# Designing a minibinder for a cold shock protein

Our target is a CspA-family cold shock protein from Actinomycetota.

Target sequence: MPSGRVKWFSLEKGFGFISNDEGEDVYLAAAALPEGVATVKPGTKLEFSIADGRRGPQALSVSIVEAPPTMSTGSRGKNDDLAAMIEDTIKILDRYSNSLRSGRATSADAERLAKVLRGIASQVDGN

Starting binder: SLREIVERRLEEGGDGSFHEFERVARREMGPLSDEELRELRRIYDEILDAMAEYYEGYEEEEENQ

Computed backbone of the complex, before any changes:
């Protein structure tokens, strides 16, 4: 299985890239992340399959090999990370609410929001 | 330039949030004016939205330009 480390990931934009030792960076869509995982930190080690599609390499069947920064540590870093996730989630919620009021909300919008909410719930619970 | 800061940071890797790019820009250029902040946001959105379009063919969210 190919493996690599998260190069960067934007929760707001819903994608990022994985650094690949032997080739081009691999596109990582939020949808490809495991159930309950809304975002990943830089440096997180992942295992994944690569789809060599028309638009370049994309990660599929993503698993986290190295745990994200320790959730059970309970340090200031965890609280800062959670606060940042909450801030981004508020932006996502606001956009979705506006879409509902204007009648433009899609099922894709709903699915992404649900994944983000499930991910943040897991972080708050500490797993 | 603001664009060079964004491009360099994406190439280096790290936190991909807009807040991080804002923090890096302040470190390199000092306090940012409202105009500079809006420009930084524009550049961030432009580059990342272009990447998403290239890999996915279009954005799934209609309201995000």

Every structure and outcome here comes from computational prediction, not from measurement.

## Trial 1: G16V

We begin with G16V in a binder loop, which leaves predicted affinity about the same. Glycine only grazes target W8, F9 and S10, whereas valine rests against W8 and S10. Binder Y55 loses a backbone hydrogen bond to target Q58, perhaps offsetting that gain. The starting design remains the current lead.

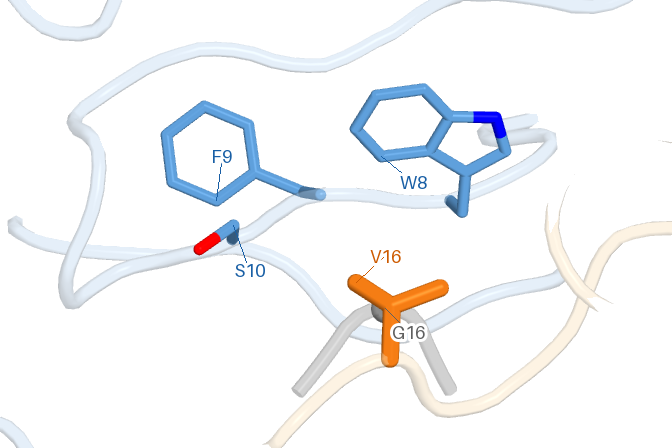
G16V beside target W8, F9 and S10, with the old side chain gray, the new one orange and target residues blue. Only one of the repeated predictions is pictured each time, with dashes for its possible hydrogen bonds; a bond that most other predictions lack is treated as absent in the text.

## Trial 2: S17N

S17N also makes little difference to expected affinity. The loop serine brushes target F9; asparagine hydrogen-bonds to the backbone of target L11. A new bond need not bring a benefit, and we leave this change behind.

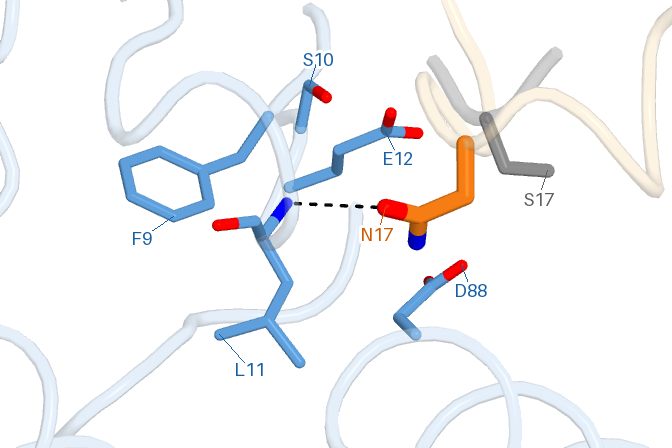
S17N near target F9, L11 and D88.

## Trial 3: E11L, D45P and E62S

With E11L, D45P and E62S, the design is predicted to bind far worse. It cannot be placed reliably, so new contacts are unknown. Proline may disrupt binder helix 3, and it cannot keep aspartate's salt bridge to target K13.

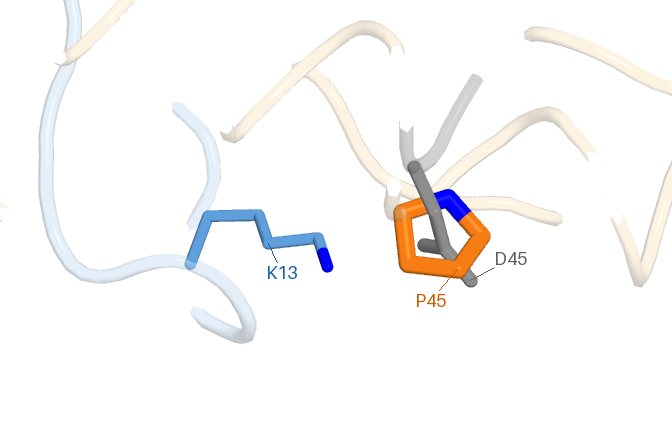
D45P laid onto the earlier design's pose, beside target K13.

## Trial 4: H19Y

H19Y, in binder helix 2, is expected to enhance affinity greatly. Histidine has no stable partner, but tyrosine hydrogen-bonds to target D80 and lies against D80, A83, A84 and E87. Its larger ring probably covers the small alanines of this target helix while its hydroxyl reaches the aspartate. This becomes the current lead.

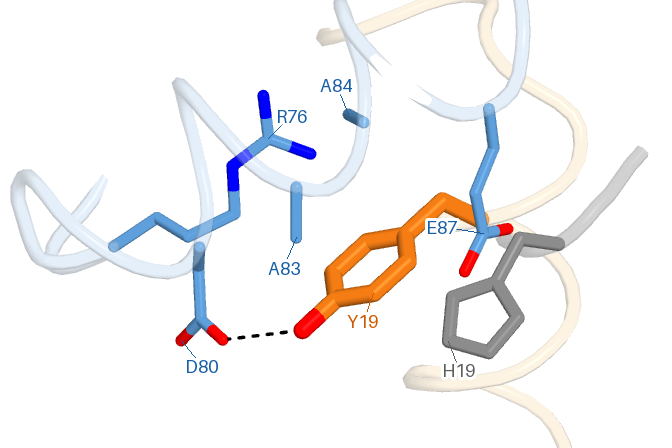
H19Y with target D80, A83, A84 and E87.

## Trial 5: E11R, G16V and L48F

Combining E11R, G16V and L48F gives a design predicted to bind better. Arginine retains the backbone hydrogen bond to target K7, and valine again meets target W8 and S10. In helix 3, phenylalanine keeps leucine's contacts with target W8, K13 and F15 and adds S10. A ring plausibly suits this aromatic patch, though we cannot apportion credit. All three changes carry forward.

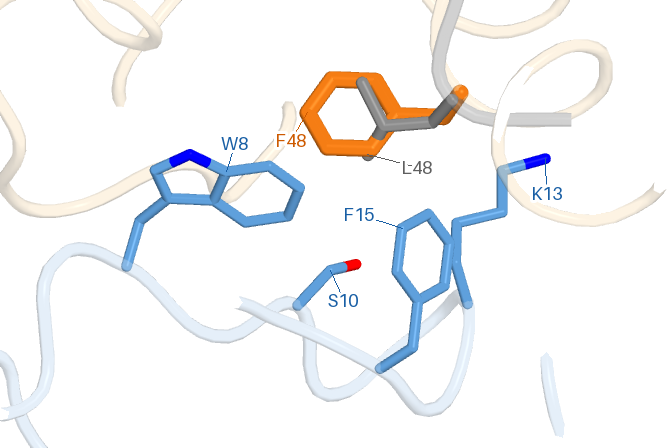
L48F among target W8, S10, K13 and F15.

## Trial 6: L10S, V16N and Y58L

L10S, V16N and Y58L are expected to reduce affinity sharply. In helix 1, serine gives up most of leucine's contact with target W8, though asparagine still reaches that ring. At loop position 58, leucine loses tyrosine's hydrogen bonds to the backbone of target R55 and G56. Either loss could matter.

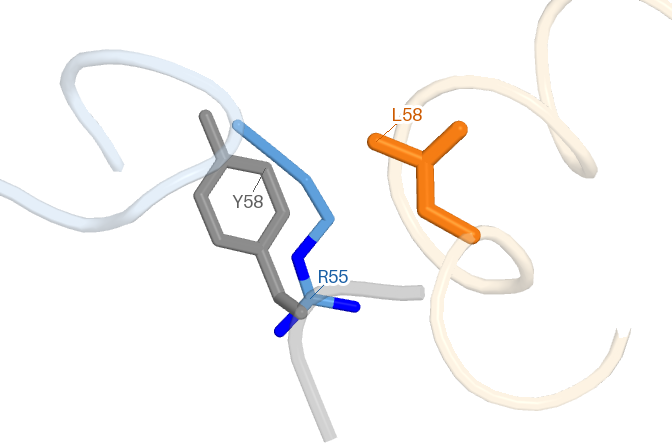
Y58L near target R55, with the old binder laid onto the new pose.

## Trial 7: S17N, E20F and Y54F

The variant carrying S17N, E20F and Y54F is predicted to bind worse. Asparagine gains a hydrogen bond to target D88, and binder F20 settles against target D80 and A84. However, hydrogen bonds from binder position 54 to target R55 and from binder Y44 to target E12 disappear, which may outweigh those gains.

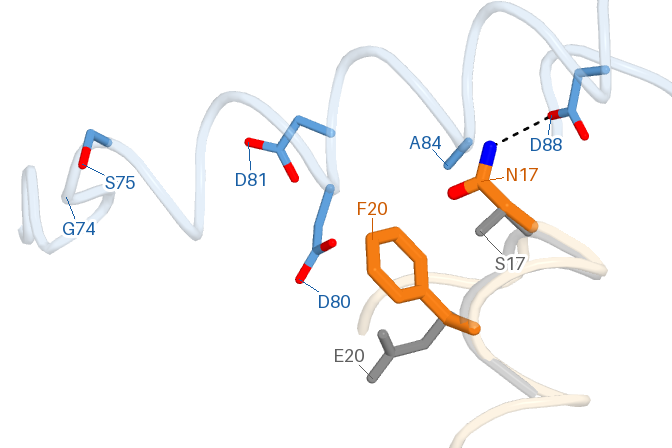
S17N and E20F near target D80, A84 and D88.

## Trial 8: E35A

Expected affinity holds steady with E35A. Neither side chain engages the target from this part of helix 3, and the current lead stays.

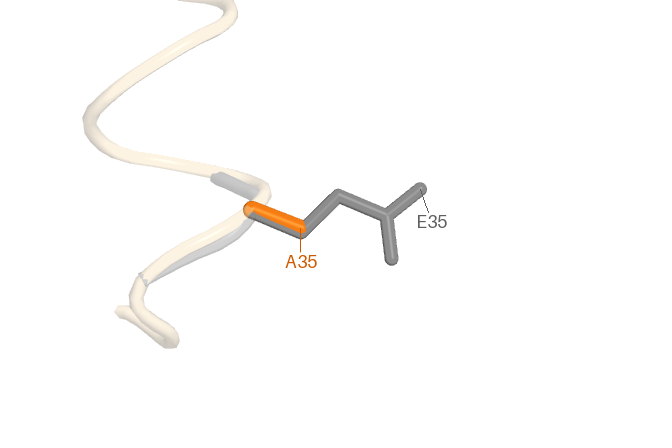
E35A, with no target residue close enough to draw.

## Trial 9: V24L

V24L is predicted to bind about as well as the current lead, and is not kept. This helix 2 position has no lasting target contact either way. Binder Y44 and Y58 lose hydrogen bonds without evident cost, a caution against overreading such losses.

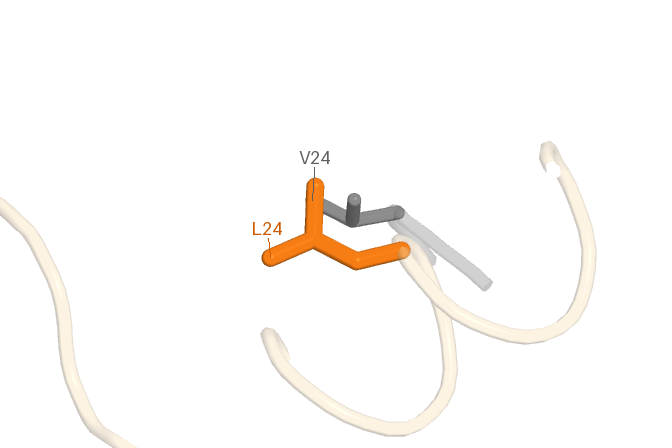
V24L, with no target residue within drawing range.

## Trial 10: L10F, R27K and Y54A

Together, L10F, R27K and Y54A are expected to reduce affinity greatly. Phenylalanine still meets target W8, and position 27 stays out of contact. Alanine keeps the backbone hydrogen bond to target R55 but loses the ring packing, and binder Y58 also leaves R55. Uncovering that arginine may be costly.

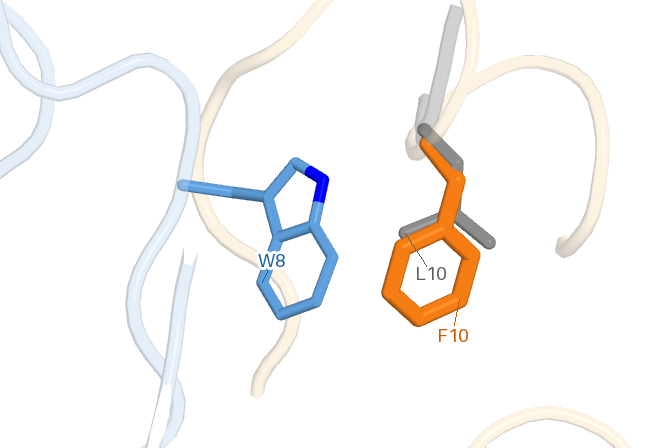
L10F beside target W8.

## Trial 11: D45K, G57D and E61W

Make D45K, G57D and E61W, and the design is predicted to bind much worse. No trustworthy arrangement emerges. Lysine replaces a salt-bridge partner of target K13 with a like charge, so repulsion is plausible, but the other changes could contribute.

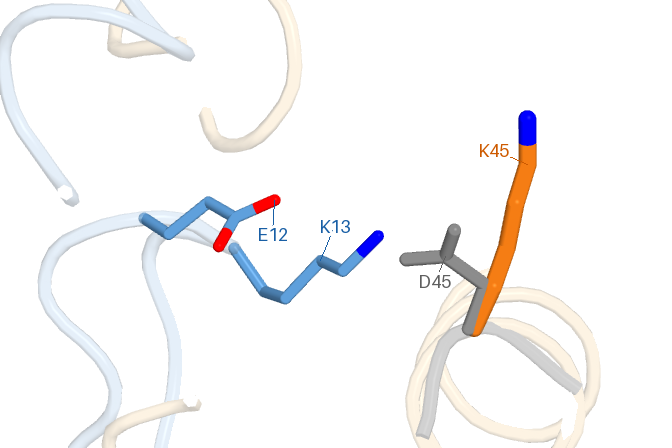
D45K laid onto the earlier design's pose, near target E12 and K13.

## Trial 12: Y44E, D49E and Y54D

Y44E, D49E and Y54D, all in helix 3, are expected to reduce affinity steeply. Binder Y44 hydrogen-bonds to target E12, whereas glutamate confronts it with another negative charge. Binder E49 loses the salt bridge to target K13. Binder D54 gains one with target R55, apparently too little to compensate.

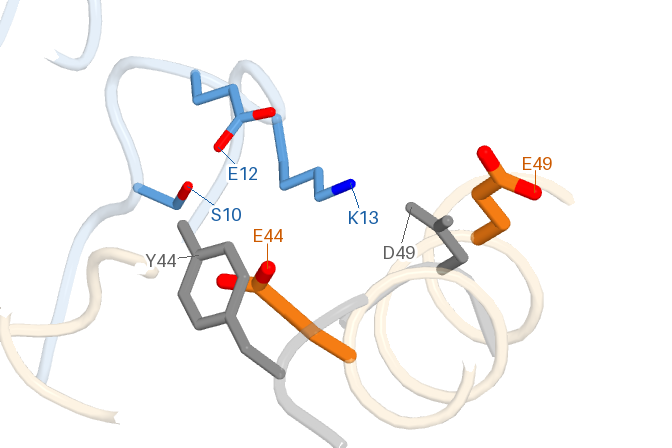
Y44E and D49E near target S10, E12 and K13.

## Trial 13: L10A, E20S and E63L

With L10A, E20S and E63L, the design is predicted to bind worse. Alanine makes a backbone hydrogen bond to target W8 but lacks leucine's packing against it. Binder positions 20 and 63 have no steady partners before or after, so that lost packing is the likeliest explanation.

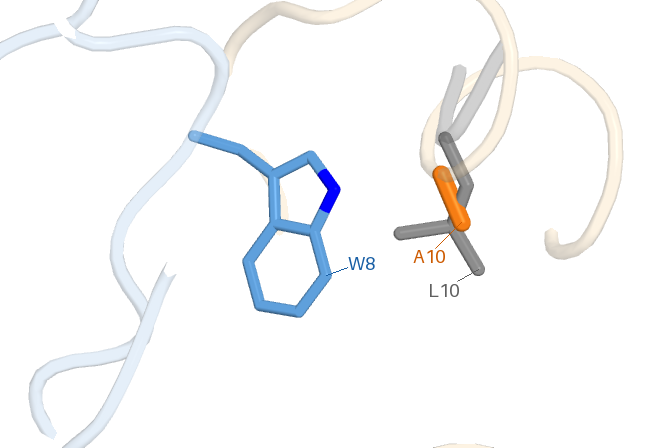
L10A beside target W8.

## Trial 14: G13Y, F18I and R41T

G13Y, F18I and R41T are expected to reduce affinity substantially. The loop tyrosine reaches target R5, V6, K7 and S19, and isoleucine meets target E87. Yet threonine loses arginine's salt bridge to target E12, and binder R11 loses its backbone bond to target K7, perhaps because the bulkier loop shifts it.

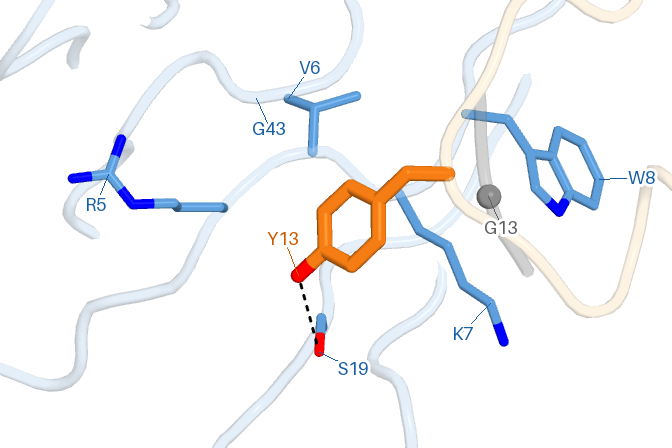
G13Y with target R5, V6, K7 and S19.

## Trial 15: R11E, Y19S and E20D

The combination R11E, Y19S and E20D is predicted to bind worse. Position 11 keeps its backbone bond, and position 20 remains unengaged. Serine hydrogen-bonds to target E87 but surrenders tyrosine's contacts with target D80, A83 and A84, again suggesting that the ring matters.

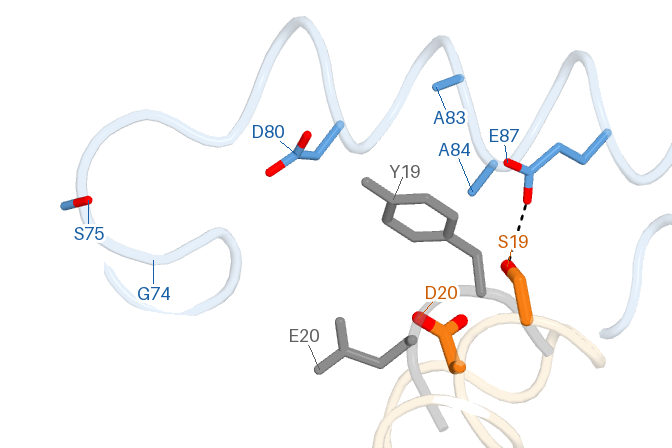
Y19S and E20D near target D80, A83, A84 and E87.

## Trial 16: G13W, R23H and Y58V

G13W, R23H and Y58V yield a design predicted to bind far worse. Tryptophan covers the same target residues that tyrosine does at this position. Meanwhile, histidine loses arginine's salt bridge to target D80, and valine drops the hydrogen bonds to target R55 and G56. Any of the three changes could be responsible.

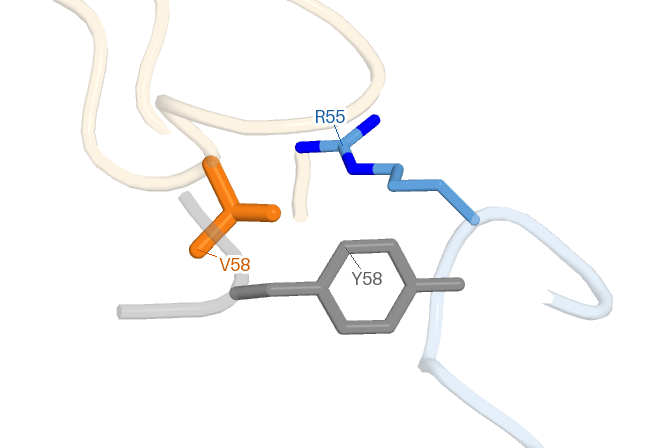
Y58V near target R55, with the old binder laid onto the new pose.

## Trial 17: R41K, M51F and Y58W

R41K, M51F and Y58W are expected to reduce affinity. Lysine keeps the charge but not the salt bridge to target E12. Position 51 shifts from target W8 and F15 to F15 and F17, while binder W58 finds no stable partner. Similar side chains seem not to be interchangeable here.

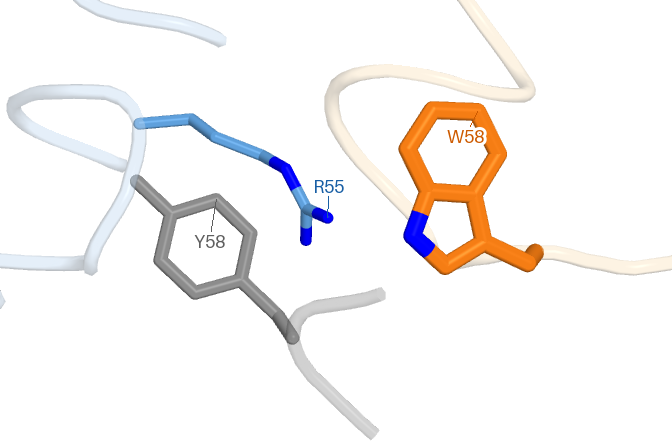
Y58W near target R55, with the old binder laid onto the new pose.

## Trial 18: E53R, E56G and E63L

With E53R, E56G and E63L, the design is predicted to bind better. None of these glutamates in helices 3 and 4 holds the target, and among their replacements only glycine brushes target Y27. The contacts do not explain the gain, though reducing the binder's negative charge might help. This becomes the current lead.

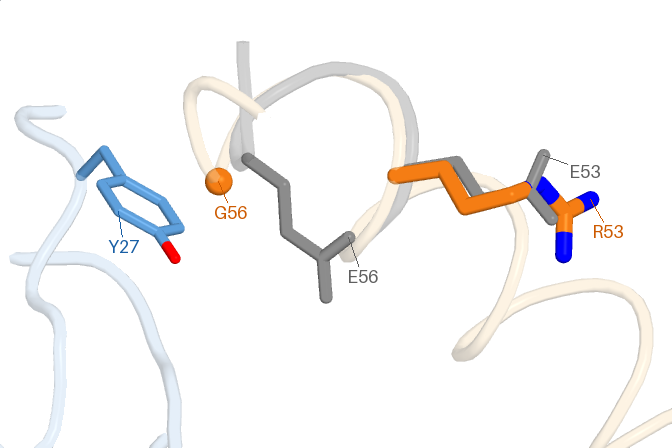
E56G and E53R with target Y27.

## Trial 19: L10S, R23F and A52T

L10S, R23F and A52T are expected to reduce affinity severely. The variant has no dependable placement, so we can only speculate. Binder L10 and A52 had rested on target W8 and F15, and polar replacements may suit those rings poorly.

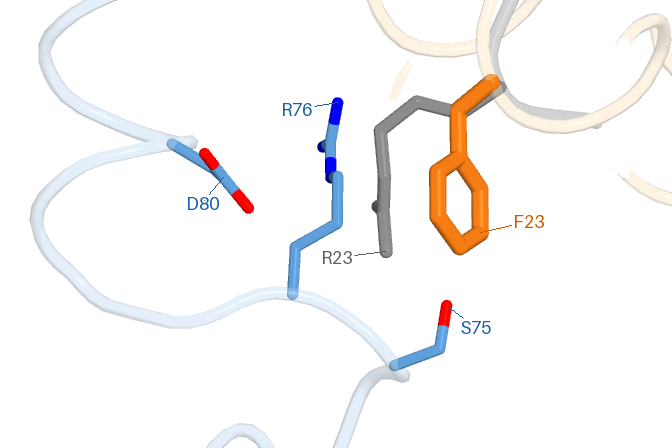
R23F near target S75, R76 and D80.

## What this target wants

The best design overall comes from trial 18. It carries E11R, G16V, H19Y, L48F, E53R, E56G and E63L, has a confidently modelled interface, and is predicted to bind far better than the start.

Final binder: SLREIVERRLREGGDVSFYEFERVARREMGPLSDEELRELRRIYDEIFDAMARYYGGYEEEELNQ

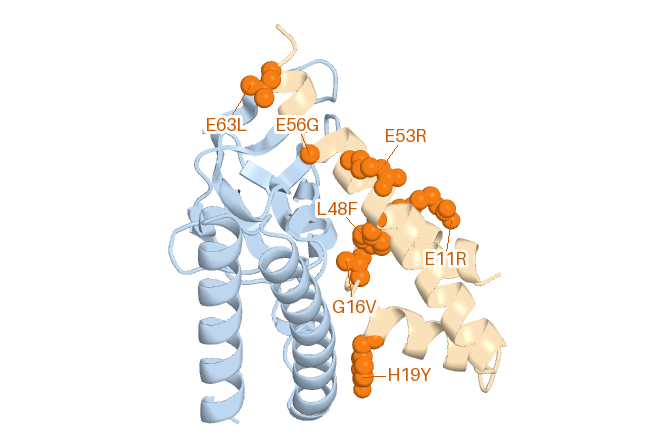
The final complex, with the target pale blue, the binder pale orange and side chains that differ from the start as orange spheres.

The predictions most clearly favor tyrosine at binder position 19, lying along the target helix from D80 to E87. They also favor nonpolar cover for the target's aromatic strands: binder L10, V16, F48 and M51 around target W8, binder M51 and A52 on target F15, and binder Y55 on target F17 and Y27.

Around that core, the favored design pairs binder R41 and Y44 with target E12, binder D45 and D49 with target K13, and binder Y54 with target R55. Binder positions 11 and 14 hold target K7 through their backbones.

The warnings are less certain because they come from combined changes. In the binder, the predictions disfavor small or polar residues at 10, bulky rings at 13, an acid at 44, proline or lysine at 45, and replacing R41 or the tyrosines at 19, 54 and 58. They favor preserving this network over trading it for new contacts.